Designing a minibinder against a Phyllobacteriaceae ribosomal protein N-acetylase

Target acetyltransferase sequence: MTDETVLETPRLLLRTWRDTDLDDLVWLHSQVQASRYLSITGQPWTRDEAAGRMRGWAEEYRLHGITKLKLQRREDARFVGRAGFSMFAATGQFELGYAIAPQFWGNGYATEIAAALANFFFDRRIGDHFIAFAHVDNATSLNVLEKIGMRFQHTGPMNGLEAHVYTMRSTDPRKR

Starting minibinder, 73 residues: MRRRRDERNEAIAEQLLRWFESFGLSLDDLLEALREYRRPGGYSSSQEAFDGLSLEQLDFIIEYLERERRRER

The two are predicted to dock like this:
Amino acid sequence: MTDETVLETPRLLLRTWRDTDLDDLVWLHSQVQASRYLSITGQPWTRDEAAGRMRGWAEEYRLHGITKLKLQRREDARFVGRAGFSMFAATGQFELGYAIAPQFWGNGYATEIAAALANFFFDRRIGDHFIAFAHVDNATSLNVLEKIGMRFQHTGPMNGLEAHVYTMRSTDPRKR
Amino acid sequence: MRRRRDERNEAIAEQLLRWFESFGLSLDDLLEALREYRRPGGYSSSQEAFDGLSLEQLDFIIEYLERERRRER
């Protein structure tokens, strides 16, 4: 039960998960648009998968001081989605990821939190670079990565679809 | 039919390998990641790409890739 705000932006709070947040996480990952890109089967998370992810993210937070965290709107504390970094264990690289609930799309929230996370990552010296990836047909996500100043690295097959992989290094410019 | 299911799972294994290879990783690296993900009670957030695969599929994919590793040695 650690309940803390890790990062603030003008409109958003990034907070640690509480056990009572499980229903919101299950709901977020049951949205058709979100689940399309999140697994090789395209199926939404089960409740057990969501709980396992929350436990795994809690462990990453203890290890690294950052993970994928709960995203809330400051004005009304509404659950907006989740965002942060997790370790891509195969390469040892941190991976930036976010999922915004569909009713909050079109407000620039993904760009706002992704830019703030990039600054947090380097200001806290978590690492000297991170990656992100999105499927080639997810133009909204690709635009966010480009807007925050990430650079295209390569394309590879991910979950049966092609994905563009982006990177950002500590020496790259931040904020446009 | 079992042949169609096997062909589907073999295709999944090959796509995972190409994904790992796009990062400069090897077949051995993929096998290590799959075994860690497969471990009882060892669910991990680090390999979301494996989410949605059944235990039967994971076991098939690991066995398939081990056979492919032997052919390449």

The site spans strands, loops and a helix of the target. In the starting design, the binder's first helix sets Trp19 and Phe23 against a largely nonpolar patch that includes target Phe88, Phe133, Pro157, Met158 and Val165. A binder loop, from Tyr43 to Leu53, reaches a more polar region around target Arg53 and Glu60.

All structures and binding outcomes here are computed, not measured. Each step makes one or more mutations in the best design so far, called the reference, and mutation codes always refer to the binder.

1. The S22Q+E48D+A49M variant changes binder Ser22, which hydrogen-bonds to target His154; Glu48, which rests against target Arg53; and Ala49, which grazes target Ile40 and Asn159. Is it predicted to bind more tightly than the starting design? No, predicted binding is weaker, and the mutations are set aside. No reliable bound structure emerges, so there are no new contacts to show which change is responsible.

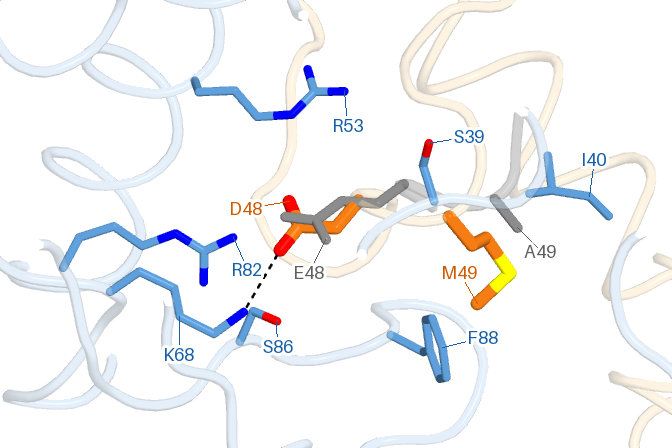
E48D and A49M near target Ile40, Arg53 and Lys68, with old side chains in gray, new ones in orange and target residues in blue. In every panel, a dashed line is a polar contact in that particular model; some don't hold up in repeat predictions, and the text doesn't count them.

2. R18Q replaces an arginine in the binder's first helix that lies against target Pro157. Is the variant modelled as a tighter or a looser binder? Neither; predicted affinity about matches the reference, which stays. Gln18 still meets Pro157, suggesting that this contact needs no positive charge. New polar links from the binder loop to target Ile40, Thr41 and Arg82 bring no net benefit.

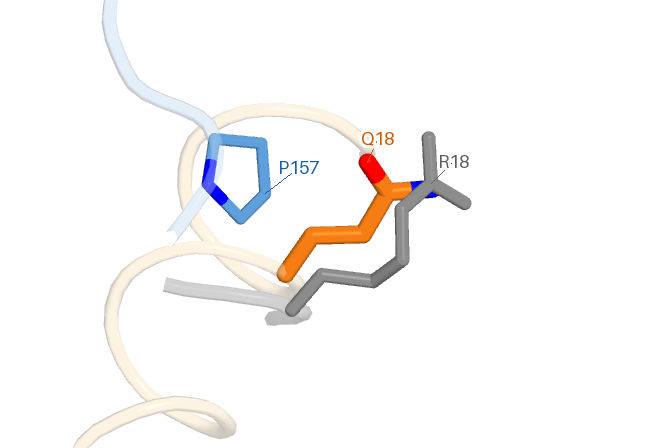
R18Q beside target Pro157.

3. F20Y+A33Q+Y43F alters binder Phe20, in the first helix against target Ala90; Ala33, in the second helix with no lasting target contact; and Tyr43, in the loop against target Gly52. Is this variant expected to bind worse? No, far better, and it becomes the reference. Tyr20 keeps the Ala90 contact, Gln33 reaches target Ala89, and Phe43 shifts to target Gly56, while binder Trp19 loses touch with target Ala163. The longer glutamine may extend the interface, and phenylalanine may sit well on the helix surface that glycine leaves exposed, but no mutation can be credited alone.

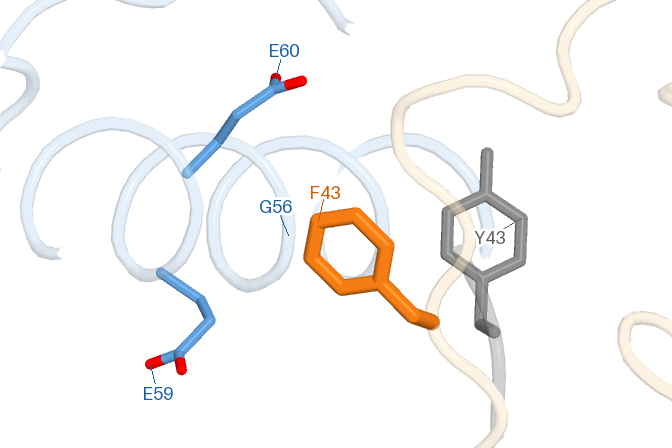
Y43F near target Gly56, Glu59 and Glu60, with the old binder laid onto the new pose.

4. Binder Phe23 nestles among target Phe88, Thr91, Phe133, His154 and Val165. In the binder loop, Ser44 skims target Gly52 and Arg53, while Asp51 hydrogen-bonds to target Trp45 and forms a salt bridge with Arg53. Does F23N+S44N+D51S undermine what the reference does well? Yes, predicted binding falls steeply, and the reference stands. The variant cannot be placed on the target with confidence. Losing both an aromatic anchor and a charge pair is a plausible cause, though the effects are not separated here.

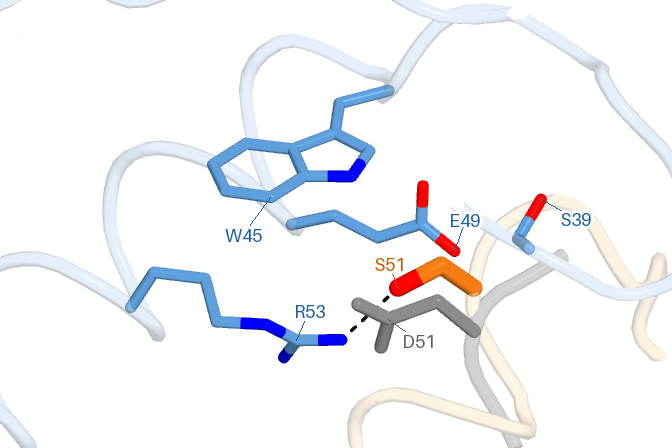
D51S with target Ser39, Trp45, Glu49 and Arg53.

5. S22L+F23L+S46Q changes binder Ser22, bonded to target His154; Phe23, in the nonpolar patch; and Ser46, a loop residue that only brushes target Arg53 and Met87 through Ala89. Would dropping this variant mean missing a better binder? No, computed binding declines sharply, and it is dropped. No dependable pose is found. Leucine offers neither serine's hydroxyl nor phenylalanine's flat ring, so the first helix may lose its seating.

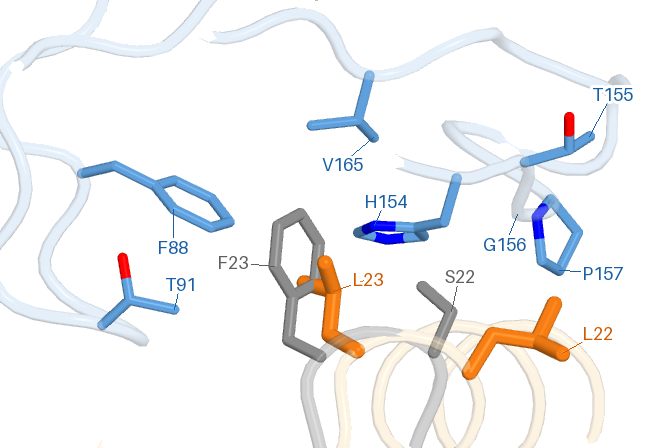
F23L and S22L near target Phe88, His154 and Val165, with the variant laid onto the earlier design's pose.

6. Ala49 in the binder loop makes only glancing contact with target Ile40 and Asn159. Would A49E strengthen the binder's grip? Yes, it strengthens predicted binding and joins the reference. The new glutamate itself just skims target Ile40, Phe88, Ala90 and Asn159. Elsewhere, binder Ser46 gains a hydrogen bond to target Glu60, and binder Gln33 and Phe43 settle against target Ala90 and Gly52, respectively. The benefit may therefore be indirect, arising from how the loop sits.

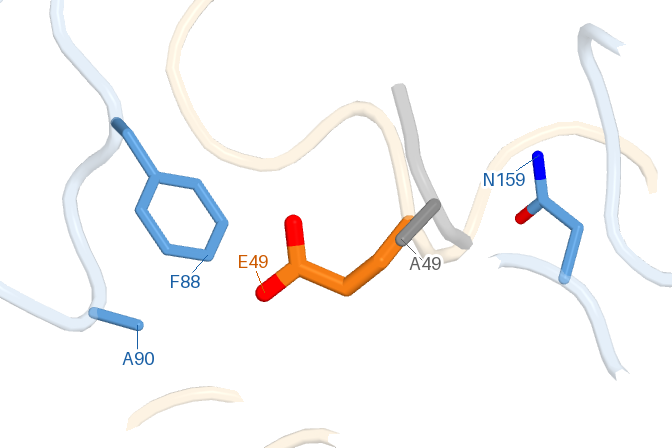
A49E near target Phe88, Ala90 and Asn159.

7. Binder Trp19 covers target Phe133, Gly156, Pro157, Met158 and Val165. Binder Gln33 touches target Ala89 and Ala90, and binder Ser46 hydrogen-bonds to target Glu60 and the backbone of Met87 and Ala89. Does W19L+Q33W+S46I bind more tightly than the reference? No, predicted binding is much weaker, and none of it is kept. Trp33 retains the alanine contacts, but Leu19 no longer reaches Gly156 or Val165, and Ile46 merely leans on Glu60. The binder loop also loses backbone hydrogen bonds to target Arg53. Poorer nonpolar coverage and lost hydrogen bonds could both contribute.

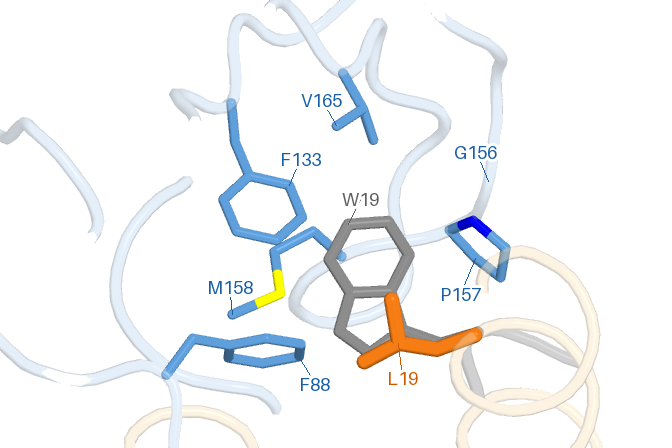
W19L among target Phe133, Gly156, Pro157, Met158 and Val165.

8. Y37F removes a hydroxyl from a residue in the binder's second helix that has no persistent target contact. Is the result a tighter or a looser binder? Neither; computed affinity is about level, and Tyr37 stays. Phe37 does not engage the target either, which probably explains the indifference, although binder Ser45 picks up a hydrogen bond to the backbone of target Gly56.

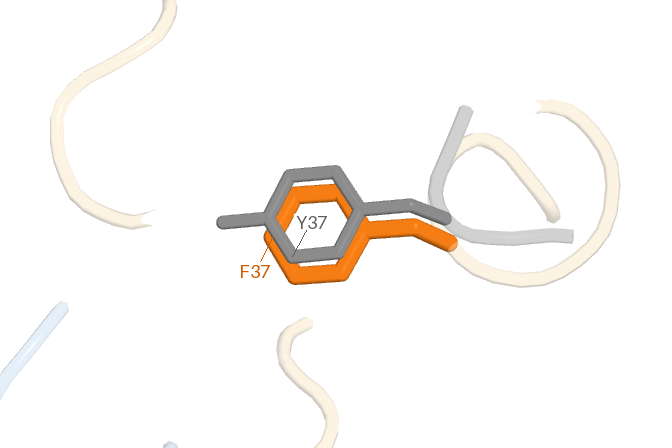
Y37F, with no target residue close enough to be drawn.

9. D51T replaces the binder loop aspartate that hydrogen-bonds to target Trp45 and pairs with the charge of target Arg53. Is the variant expected to bind worse? Yes, worse, so Asp51 is retained. Thr51 still touches Trp45 but does not hydrogen-bond to it, and the salt bridge with Arg53 gives way to a hydrogen bond. Binder Ser45 also loses its backbone bond to that arginine. A neutral hydroxyl appears to be an incomplete substitute for a carboxylate here.

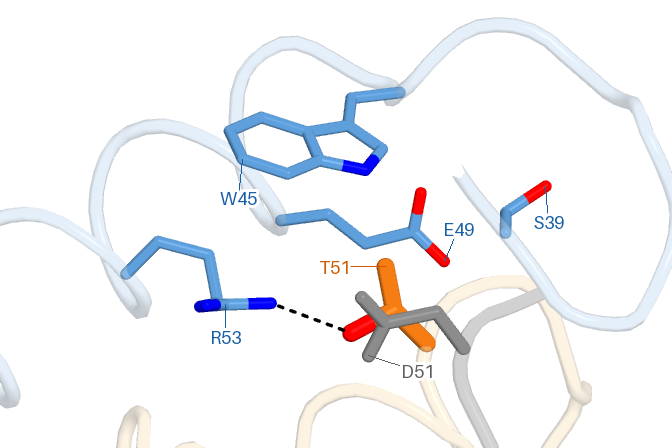
D51T with target Ser39, Trp45, Glu49 and Arg53.

10. In the binder's first helix, Ile12 rests on target Ile40 and Gln15 on target Gly160, while in the loop Asp51 holds target Trp45 and Arg53. Does I12E+Q15V+D51N undermine the reference? Yes, predicted binding suffers badly, and the variant is discarded. Glu12 stays against Ile40, Val15 meets target Pro157, and Asn51 keeps only a hydrogen bond to Arg53. The loop also loses the contact of Phe43 with target Gly52 and of Ser46 with target Glu60. The missing salt bridge echoes step 9, and a charge placed against nonpolar Ile40 may add to the cost.

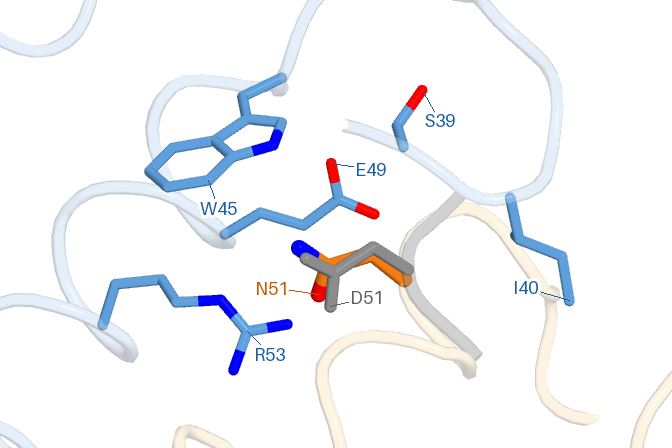
D51N near target Ile40, Trp45 and Arg53.

11. F43L swaps the binder loop's ring over target Gly52 for a branched aliphatic side chain. Would passing it over mean missing a better binder? No, it is predicted to bind about the same, and Phe43 remains. Leu43 lies against target Glu49 and Gly52, so this helix surface seems to accept nonpolar cover with or without a ring.

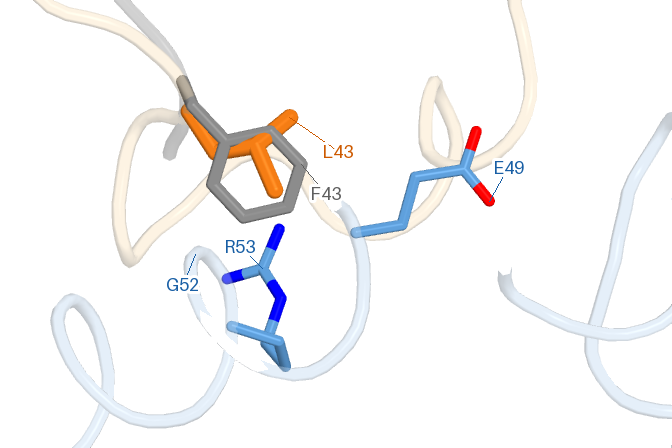
F43L beside target Glu49, Gly52 and Arg53.

12. F23L, now on its own, replaces the binder ring that sits among target Phe88, Thr91, Phe133, His154 and Val165. Would it strengthen the grip? No, the modelled grip weakens greatly, and Phe23 is kept. Leu23 reaches only Phe88. Nearby, binder Trp19 slips off target Gly156 and Val165, and binder Ser22 loses a hydrogen bond to His154. New contacts with target Ser39, Ile40 and Pro157 do not compensate. The ring appears both to fill its pocket and to position its neighbours.

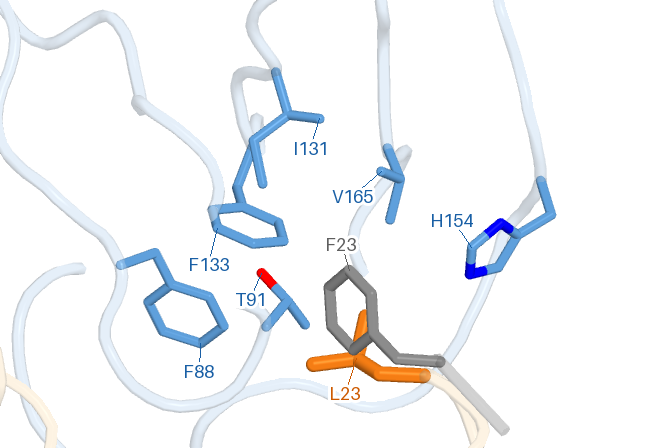
F23L among target Phe88, Thr91, Phe133, His154 and Val165.

13. Binder Leu25, in the loop just after the first helix, leans on target Ala90. Does the L25H variant bind more tightly than the reference? No, computed binding is far weaker, and Leu25 stays. The prediction settles on no trustworthy arrangement. A polar imidazole may suit this nonpolar contact poorly or disturb the binder's own packing, but the modest Ala90 contact hardly explains so large a loss.

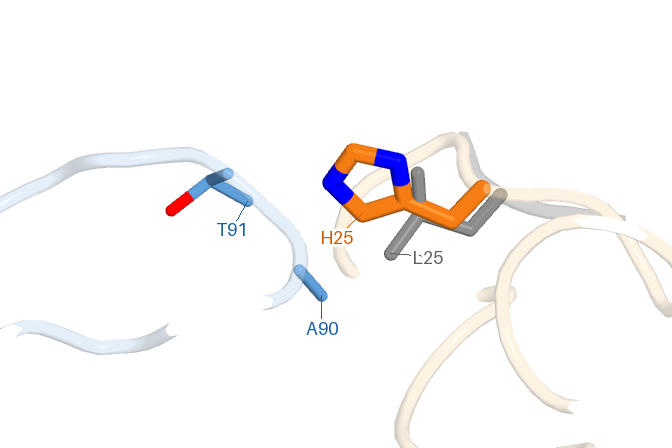
L25H beside target Ala90 and Thr91.

14. F23I puts isoleucine in place of the binder ring lodged by target Phe88, Phe133 and Val165. Is this a tighter or a looser binder? Much looser, by prediction, so the reference is unchanged. Its contacts cannot be read because its placement is uncertain. Together with F23L, it suggests that hydrophobicity alone is insufficient and that the pocket favors phenylalanine's reach and flat shape.

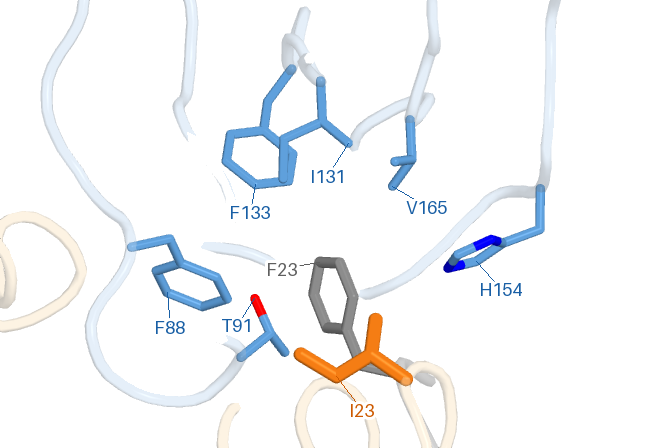
F23I among target Phe88, Ile131, Phe133 and Val165.

15. Y20W+F23Y+L25F enlarges binder Tyr20 and Leu25, both against target Ala90, and adds a hydroxyl to Phe23 in its pocket. Is the variant expected to bind worse? Yes, far worse, and it is not carried forward. No convincing complex is obtained. Crowding around Ala90 or burial of an unpaired hydroxyl could be responsible, but this step cannot tell them apart.

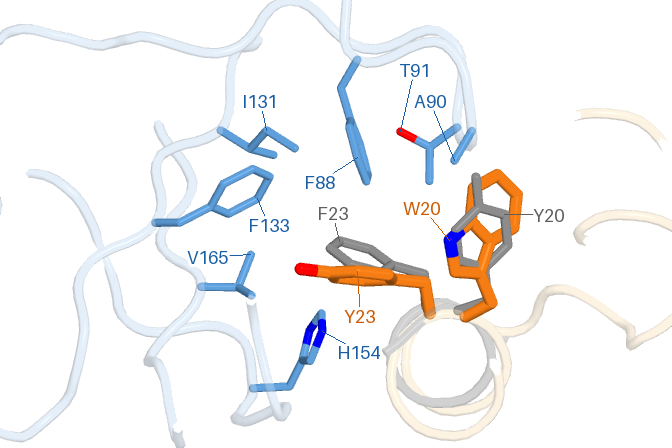
F23Y and Y20W near target Phe88, Ala90 and Phe133, with the variant laid onto the earlier design's pose.

16. Glu48 in the binder loop forms salt bridges with target Arg53 and Lys68, but also lies near the like charge of target Glu95. Does E48Y undermine what the reference does well? No, it keeps pace in predicted binding, though Glu48 stays. Tyr48 rests against target Phe88 and Phe133 and hydrogen-bonds to Glu95. These contacts and the relief of repulsion seem roughly to repay the lost salt bridges.

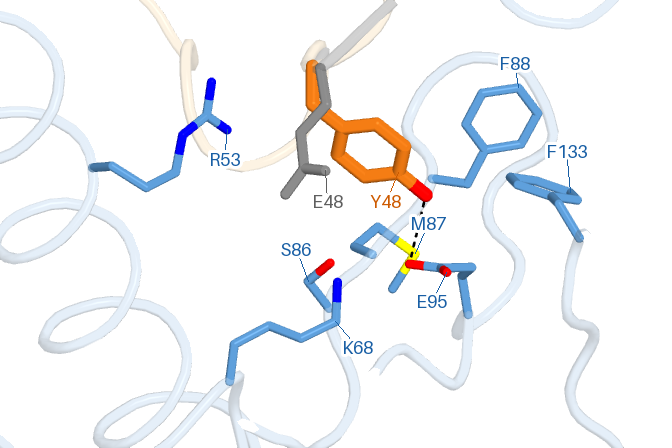
E48Y with target Arg53, Lys68, Phe88, Glu95 and Phe133.

17. P40R replaces a proline in the binder's second helix that makes no sustained contact with the target. Would leaving it out mean missing a better binder? Yes, it is predicted to bind better, and it becomes the reference. Arg40 has no regular target partner either. Binder Phe43 gains contact with target Asp48, and binder Ser45 bonds to the backbone of target Gly56. Meanwhile binder Leu16 leaves target Ile40, and binder Ser46 loses hydrogen bonds to target Glu60 and Met87. Removing proline may let the adjoining loop rearrange, but these mixed changes do not clearly explain the gain.

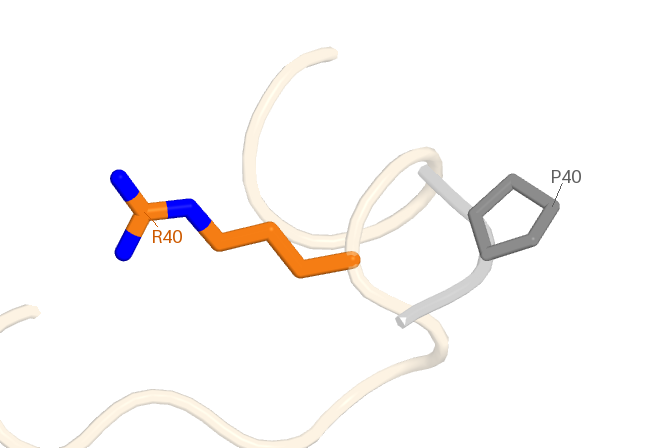
P40R, with the old binder laid onto the new pose and no target residue close enough to be drawn.

18. W19V shrinks the binder tryptophan that spans target Phe133, Gly156, Pro157, Met158 and Val165. Would it strengthen the grip? No, the predicted grip is far weaker, and Trp19 is retained. Val19 touches only Pro157 and Met158. Binder Ser22 and Asp51 lose hydrogen bonds to target His154 and Trp45, respectively, although Asp51 now meets target Ser39. As with leucine in step 7, a smaller side chain probably cannot cover the surface that the indole does.

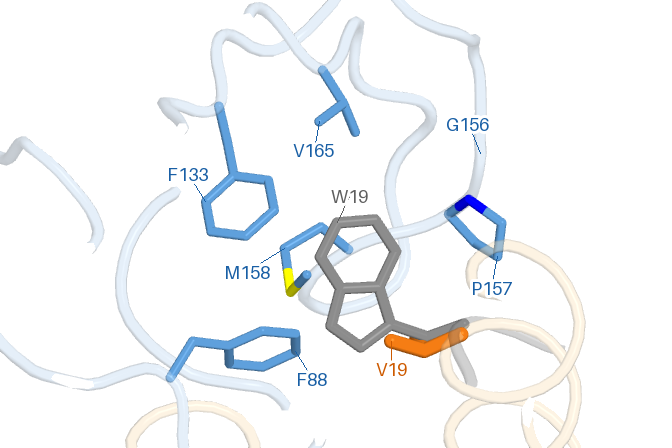
W19V among target Phe133, Gly156, Pro157, Met158 and Val165.

The best design carries F20Y+A33Q+P40R+Y43F+A49E. It is predicted to bind far better than the starting design, and its interface is modelled with confidence.

Final sequence: MRRRRDERNEAIAEQLLRWYESFGLSLDDLLEQLREYRRRGGFSSSQEEFDGLSLEQLDFIIEYLERERRRER

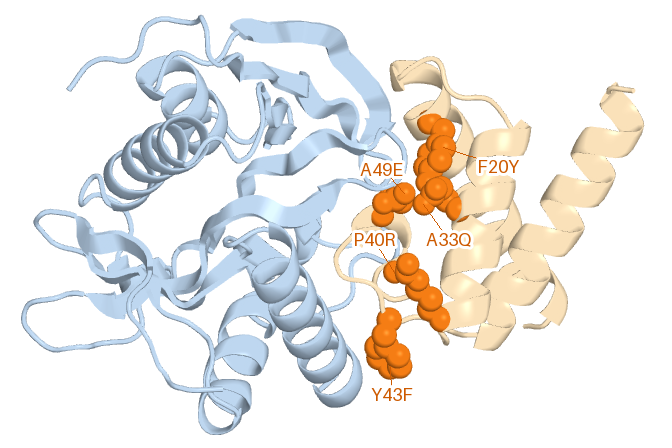
The whole final complex, with the target in pale blue, the binder in pale orange and the side chains that differ from the start as orange spheres.

What does this target want from a binder? The predictions favor a helix that presents Trp19 and Phe23 to the nonpolar patch around target Phe133 and Val165, with leucine at binder position 25 beside target Ala90. Binder Ser22 hydrogen-bonds to target His154 at the edge of this patch, though its contribution is never tested alone. On the polar side, the predictions favor aspartate at binder position 51, facing target Trp45 and Arg53.

They also favor binder Tyr20, Gln33 and Phe43 as a set, along with Glu49 and Arg40, whose benefits appear indirect. There is latitude elsewhere in the binder: arginine or glutamine at 18, tyrosine or phenylalanine at 37, phenylalanine or leucine at 43, and glutamate or tyrosine at 48. The changes to avoid, on these predictions, are smaller aliphatic side chains at 19 or 23, histidine at 25, loss of the negative charge at 51, and enlarging 20, 23 and 25 together.